# Mutants of a minibinder against SsrA-binding protein

The target was SsrA-binding protein from the Terrabacteria group.

Target sequence: MTSTRSAAATAETNGRQRDRVVTTNRRAFHDYLVVDSVEAGLALTGTEIKSIREGKVTISEAYARIDNNELWLVGSHVSPYSHGNRANHDPDRPRKLLVHKRQLRDLRVNIEQKGMTLVPLRLVLRRGRAKVDIGIVRGKKLYDKREASAERQSRRDVERALRDRD

Starting binder, the first reference: QNAFINYLDWNLSKLKTDPDFTYDEEAILAKFTEEDPSDKEAKKAYKEFKKEAKKIAKERKKAAQ

All structures, and all verdicts on whether a mutation strengthened, weakened or maintained binding, were computed rather than measured.

## Trp10→Arg/Asp20→Glu

The Trp10→Arg/Asp20→Glu mutant came out behind in the prediction and was not kept. Trp10, in the binder's first helix, had rested against target Phe29, Val34, Ser37, Leu121, Arg122 and Asp133 and hydrogen-bonded to Ser37, while binder loop residue Asp20 had no lasting contact. The mutant could not be placed reliably. A flexible cation was probably a poor substitute for a broad indole ring on this partly hydrophobic patch, especially beside Arg122.

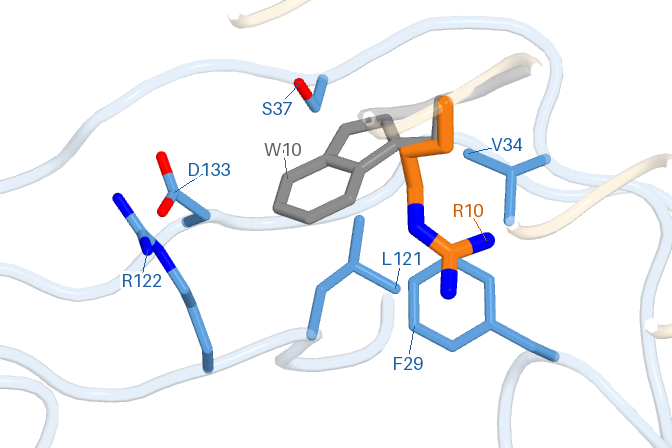
Trp10→Arg laid onto the reference pose, with the old side chain gray, the new one orange, and target Phe29, Val34, Ser37, Leu121, Arg122 and Asp133 blue. Throughout, dashed lines are the polar contacts of just the one model drawn; only those that persist from model to model count as bonds in the text.

## Asn6→Asp/Ala30→Lys

Predicted affinity was lower for Asn6→Asp/Ala30→Lys, so the reference stood. Binder Asn6, in the first helix, had hydrogen-bonded to the backbone of target Phe29 and Tyr32, whereas Ala30, in the binder's second helix, had no regular partner. No dependable pose emerged. Aspartate lacks the amide that lets asparagine donate hydrogen bonds to backbone carbonyls, which may have contributed.

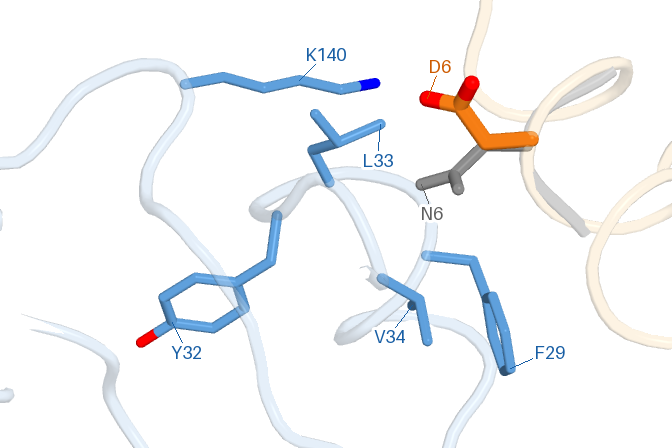
Asn6→Asp on the reference pose, with target Phe29, Tyr32, Leu33, Val34 and Lys140.

## Asn6→Gln/Trp10→Phe

Asn6→Gln/Trp10→Phe was predicted to destabilize the complex and was dropped. Both mutations altered the contact face of the binder's first helix, and the resulting pose was uncertain. Glutamine's extra methylene could have misaligned the hydrogen bonds to the backbone of target Phe29 and Tyr32. Phenylalanine offered a smaller ring than tryptophan and no donor for target Ser37. Either change could have been responsible.

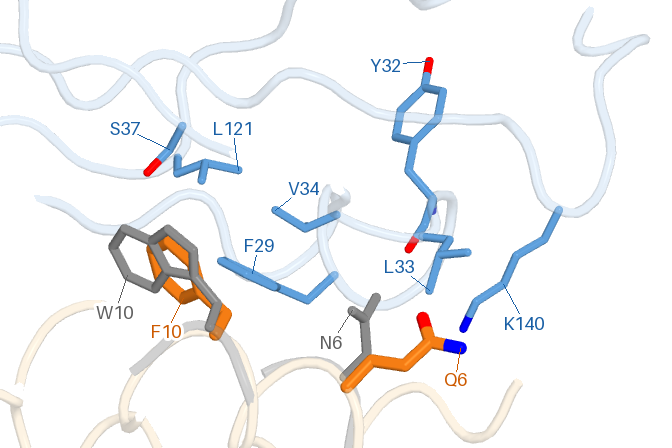
Asn6→Gln/Trp10→Phe on the reference pose, with target Phe29, Tyr32, Val34, Ser37 and Leu121.

## Gln1→Arg/Trp10→Met

By the model, Gln1→Arg/Trp10→Met was less likely to bind, and the reference was retained. The binder's N-terminal Gln1 had only grazed target Lys140, making the loss of Trp10 the likelier cause, although the mutant's own contacts were unresolved. Methionine is hydrophobic but has neither a flat ring to lay against target Phe29 and Leu121 nor an NH for Ser37, suggesting that hydrophobicity alone was insufficient.

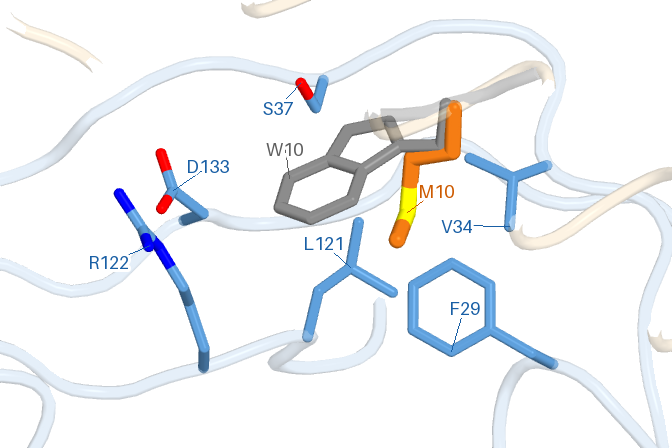
Trp10→Met on the reference pose, with target Phe29, Val34, Ser37, Leu121, Arg122 and Asp133.

## Tyr7→Phe/Phe21→Tyr

The predicted effect of Tyr7→Phe/Phe21→Tyr was negative, and neither mutation was kept. Tyr7, in the binder's first helix, had leaned on target Phe29, and binder loop residue Phe21 on target Arg122. Both rings remained, one losing a hydroxyl and the other gaining one, yet the model found no convincing placement. The earlier contacts did not explain this.

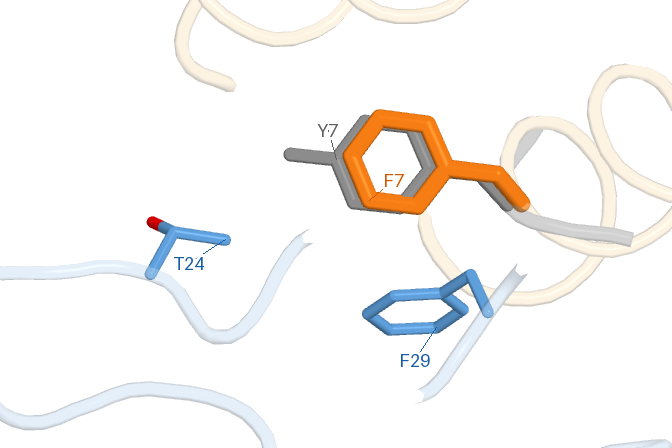
Tyr7→Phe on the reference pose, with target Thr24 and Phe29.

## Asn6→Ser/Lys31→Gln

Asn6→Ser/Lys31→Gln came out ahead in the prediction and became the reference. Binder Ser6 gave up asparagine's hydrogen bonds to the target backbone and only brushed target Phe29. In the binder's second helix, Gln31 settled against target Arg26, which Lys31 had hardly reached. The pose shifted, and binder Ala57 met target Glu12. Removing a positive charge beside an arginine plausibly helped, and the small serine may have allowed the movement, but the two effects were not separated.

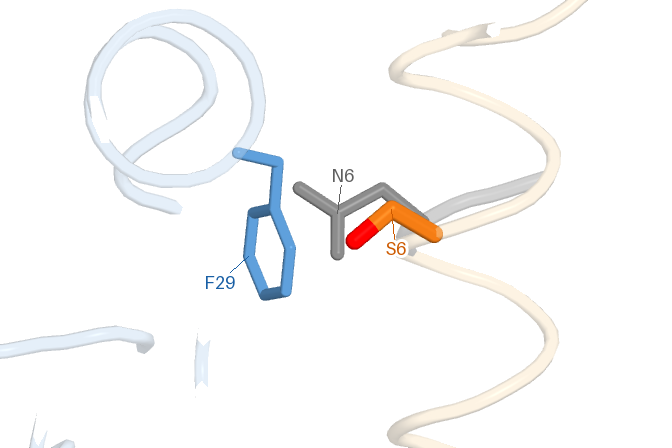
Asn6→Ser beside target Phe29, with the old binder laid onto the new pose.

## Ser13→Lys/Ala57→Glu

Ser13→Lys/Ala57→Glu was predicted to stabilize the complex, and both mutations entered the reference. In the binder's first helix, Ser13 had lacked a consistent partner, whereas the longer, positive Lys13 formed a salt bridge with target Asp36. In the binder's fourth helix, Glu57 lost alanine's contact with target Glu12, as might be expected of two acids. The salt bridge was a plausible source of the gain, though the second mutation and an accompanying shift in pose could also have mattered.

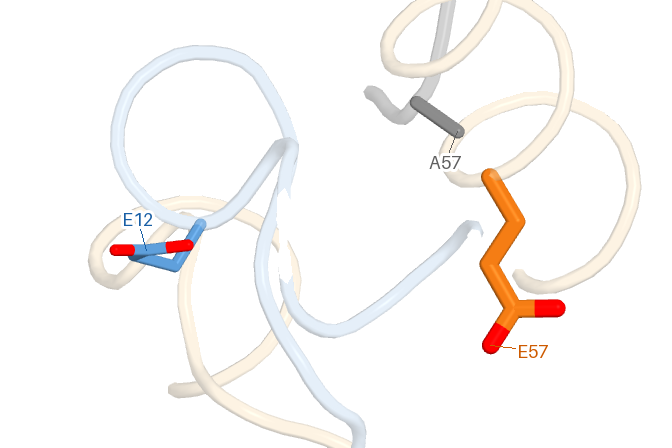
Ala57→Glu with target Glu12.

## Ser6→Val/Asp18→His

Predicted affinity was much lower for Ser6→Val/Asp18→His, which was discarded. Binder Ser6 had lightly touched target Phe29, and binder loop residue Asp18 had sat near the like-charged target Glu39. Histidine might have eased that repulsion, but the mutant had no reliable pose. The branched valine may have fitted the helix poorly next to Phe29, or the loop may have depended on its aspartate.

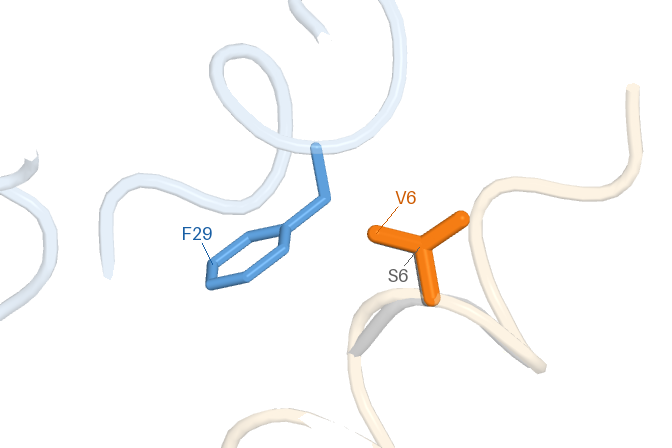
Ser6→Val on the reference pose, with target Phe29.

## Ala3→Leu/Pro19→Lys

Ala3→Leu/Pro19→Lys fell far behind in the prediction, leaving the reference in place. Ala3, near the start of the binder's first helix, had nestled against target Phe29 and His30, while binder Pro19 had made no persistent contact. The new contacts could not be established. Leucine may have been too bulky for the site, and removing proline may have loosened its loop.

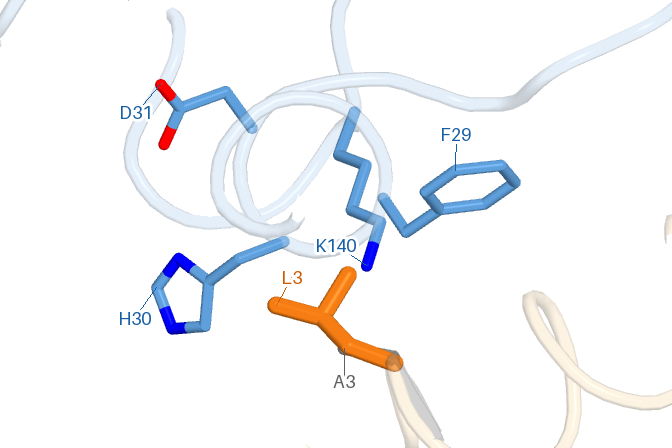
Ala3→Leu on the reference pose, with target Phe29, His30, Asp31 and Lys140.

## Ala3→Tyr/Pro19→Glu

Ala3→Tyr/Pro19→Glu had a strongly negative predicted effect and was not carried forward. Binder Tyr3 retained alanine's contacts with target Phe29 and His30 and added packing and a hydrogen bond with target Arg26. In the binder loop, Glu19 just reached target Arg16. These added contacts did not explain the loss, which might have reflected the cost of accommodating a large ring or of giving up the rigid proline.

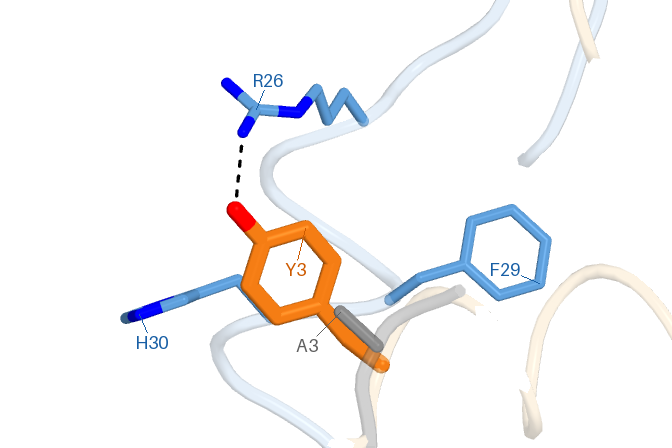
Ala3→Tyr with target Arg26, Phe29 and His30, the old binder laid onto the new pose.

## Ala3→Tyr/Ala64→Lys

The model rated Ala3→Tyr/Ala64→Lys less likely to bind, so the reference held. Binder Tyr3 left target Phe29 and lay against His30, Tyr32, Leu33 and Lys140. Lys64, at a previously unengaged position in the binder's fourth helix, met target Arg16.

In the shifted pose, binder Asp18 formed a salt bridge with target Arg126, and binder Asp24 and Glu34 hydrogen-bonded to target Thr24 and His30, respectively. However, binder Tyr7 lost its packing against target Thr24, as did binder Gln31 against target Arg26. The large ring may have displaced the binder at a cost the new polar contacts did not repay.

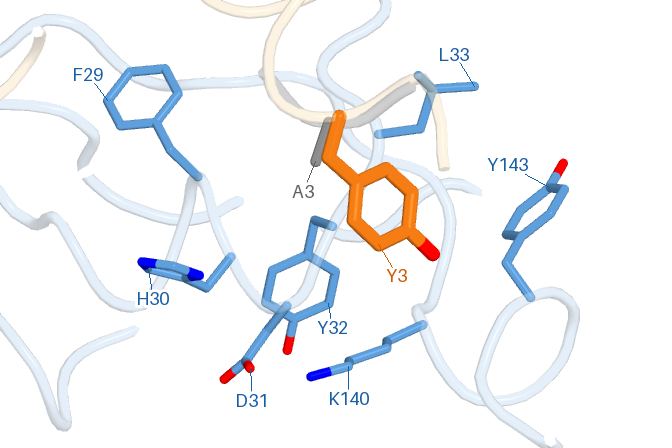
Ala3→Tyr with target Phe29, His30, Tyr32, Leu33 and Lys140, the old binder laid onto the new pose.

## Tyr23→Phe/Ala64→Tyr

Tyr23→Phe/Ala64→Tyr was predicted to destabilize the complex and was set aside. Binder loop residue Tyr23 had skimmed target Arg18 and Arg122, and Phe23 kept only the faint contact with Arg122. Binder position 64 had no stable partner before or after, while binder Asp18 gained a salt bridge with target Arg126. These changes offered no clear reason for the result.

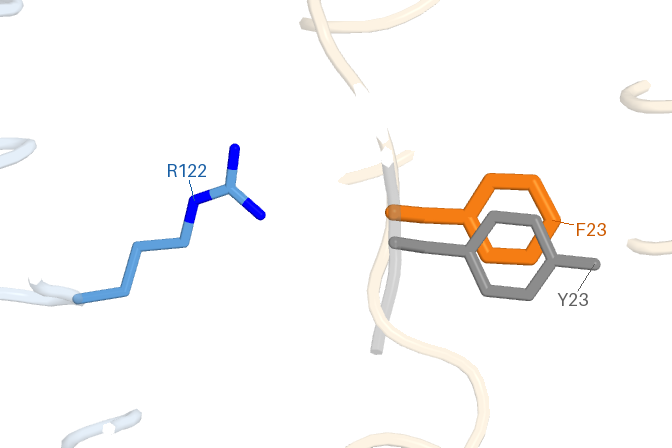
Tyr23→Phe with target Arg122.

## Ala3→Leu/Tyr7→Leu

By the model, Ala3→Leu/Tyr7→Leu was far less likely to bind, and the reference was unchanged. On neighboring turns of the binder's first helix, Ala3 had contacted target Phe29 and His30, and Tyr7 had contacted target Thr24 and Phe29. The mutant's placement was uncertain. Enlarging one side chain while removing the other's ring probably spoiled the fit around Phe29.

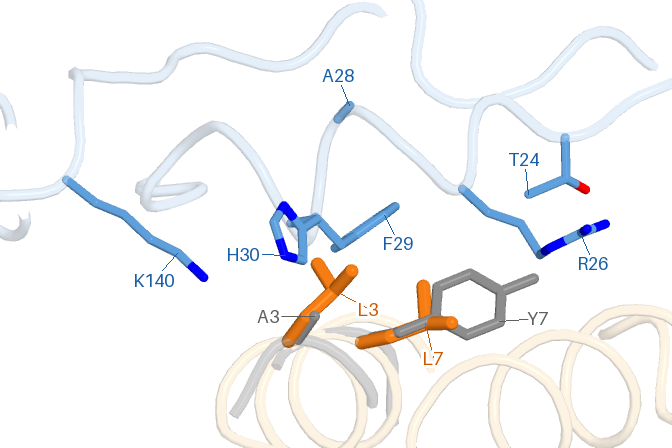
Ala3→Leu/Tyr7→Leu on the reference pose, with target Thr24, Arg26, Phe29 and His30.

## Ala3→Pro/Pro37→Lys

Predicted affinity was much higher for Ala3→Pro/Pro37→Lys, which became the reference. Binder Pro3 lay against target Phe29 and His30, as alanine had, and position 37, in the binder's third helix, made no sustained contact in either form. As the pose shifted, binder Thr22 gained hydrogen bonds to target Asp19, and binder Asp24 to the backbone of target Val21. The salt bridges from binder Lys13 to target Asp36 and from binder Glu34 to target Arg26 disappeared, along with binder Gln31's packing against Arg26.

Proline is compact, tolerated in a helix's first turn and well suited to lying against aromatic rings. It may have seated the helix so that the loop could engage, but a contribution from Lys37 could not be excluded.

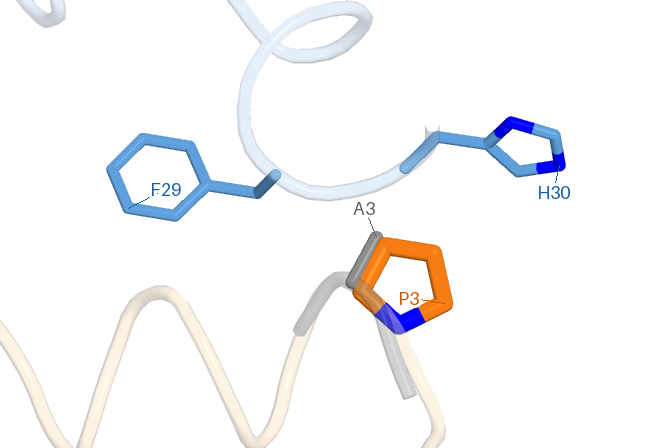
Ala3→Pro with target Phe29 and His30, the old binder laid onto the new pose.

## Asn11→Leu/Asp24→Glu

Asn11→Leu/Asp24→Glu came out behind in the prediction and was not kept. Position 11, in the binder's first helix, only grazed target Arg122 with either side chain. In the binder loop, Asp24 had rested on target Val21 and hydrogen-bonded to its backbone, whereas Glu24 lay against target Arg18 and Arg20.

The pose moved, giving binder Gln31 contact with target Thr23 and a hydrogen bond to the backbone of target Thr24, which binder Phe32 also reached. Binder Asp18 was no longer near target Glu39, but binder Thr22 lost its hydrogen bonds to target Asp19. The longer acid may have pushed the loop out of register, outweighing the gains.

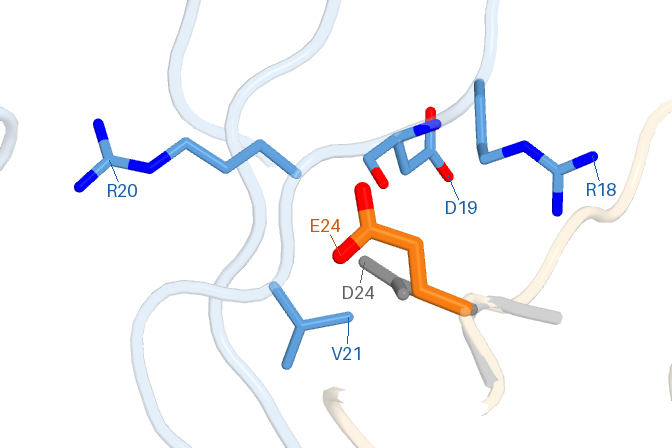
Asp24→Glu with target Arg18, Asp19, Arg20 and Val21, the old binder laid onto the new pose.

## Lys14→Glu/Gln31→Asn

Lys14→Glu/Gln31→Asn was predicted to destabilize the complex greatly and was dropped. Lys14, in the binder's first helix, had made glancing contact with target Ser37 and Asp133. Binder Gln31 had rested on target Thr24 and hydrogen-bonded through its own backbone to target Arg26. No trustworthy pose was obtained. Glutamate may have been repelled by Asp133, and asparagine may have been too short to preserve the packing.

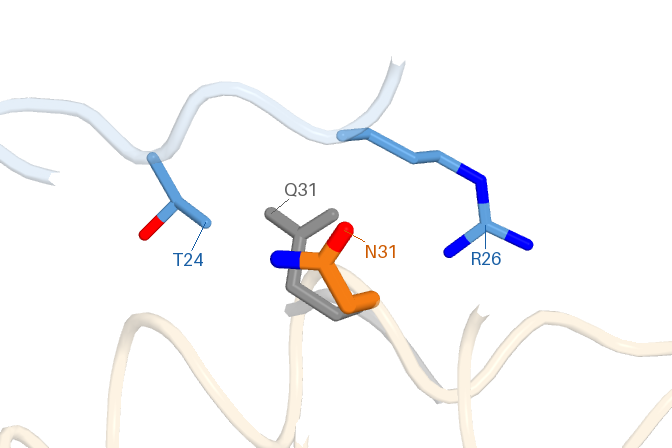
Gln31→Asn on the reference pose, with target Thr24 and Arg26.

## The resulting design

The best design carried Ala3→Pro/Asn6→Ser/Ser13→Lys/Lys31→Gln/Pro37→Lys/Ala57→Glu. It came out far ahead of the starting binder in the prediction, with a confidently modelled interface.

Final sequence: QNPFISYLDWNLKKLKTDPDFTYDEEAILAQFTEEDKSDKEAKKAYKEFKKEAKKIEKERKKAAQ

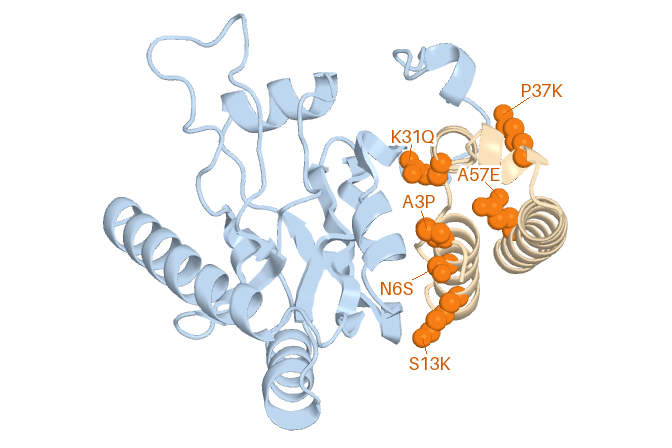
The whole final complex, with the target pale blue, the binder pale orange and the side chains that differ from the start as orange spheres.

## What the predictions favored

Mutations always came in pairs, so preferences at single positions remained inferences. The predictions favored a first helix fitted around target Phe29, with compact residues at binder positions 3 and 6 (proline and serine) and aromatics at 7 and 10 (tyrosine and tryptophan). Trp10 supplied both a broad ring and a hydrogen bond to target Ser37, and every mutant lacking it fell behind.

The favored binder loop set Phe21 against target Arg122 and used short polar side chains, Thr22 and Asp24, to hydrogen-bond with target Asp19 and Val21. Beyond it, the binder's neutral Gln31 lay beside target Thr24 and Arg26. Charged residues completed the interface: binder Lys13 hydrogen-bonded to the backbone of target Val35, and binder Asp36 and Glu57 formed salt bridges with target Arg26 and Arg18, respectively.

In the binder, the predictions argued against leucine or tyrosine at position 3, against aspartate, glutamine or valine at 6, and against replacing Tyr7 or Trp10. More tentatively, they disfavored an acid at 14, losing Pro19, lengthening Asp24 and shortening Gln31. Extra salt bridges did not reliably raise predicted affinity, and a close fit around target Phe29 together with a hydrogen-bonded loop appeared to matter more.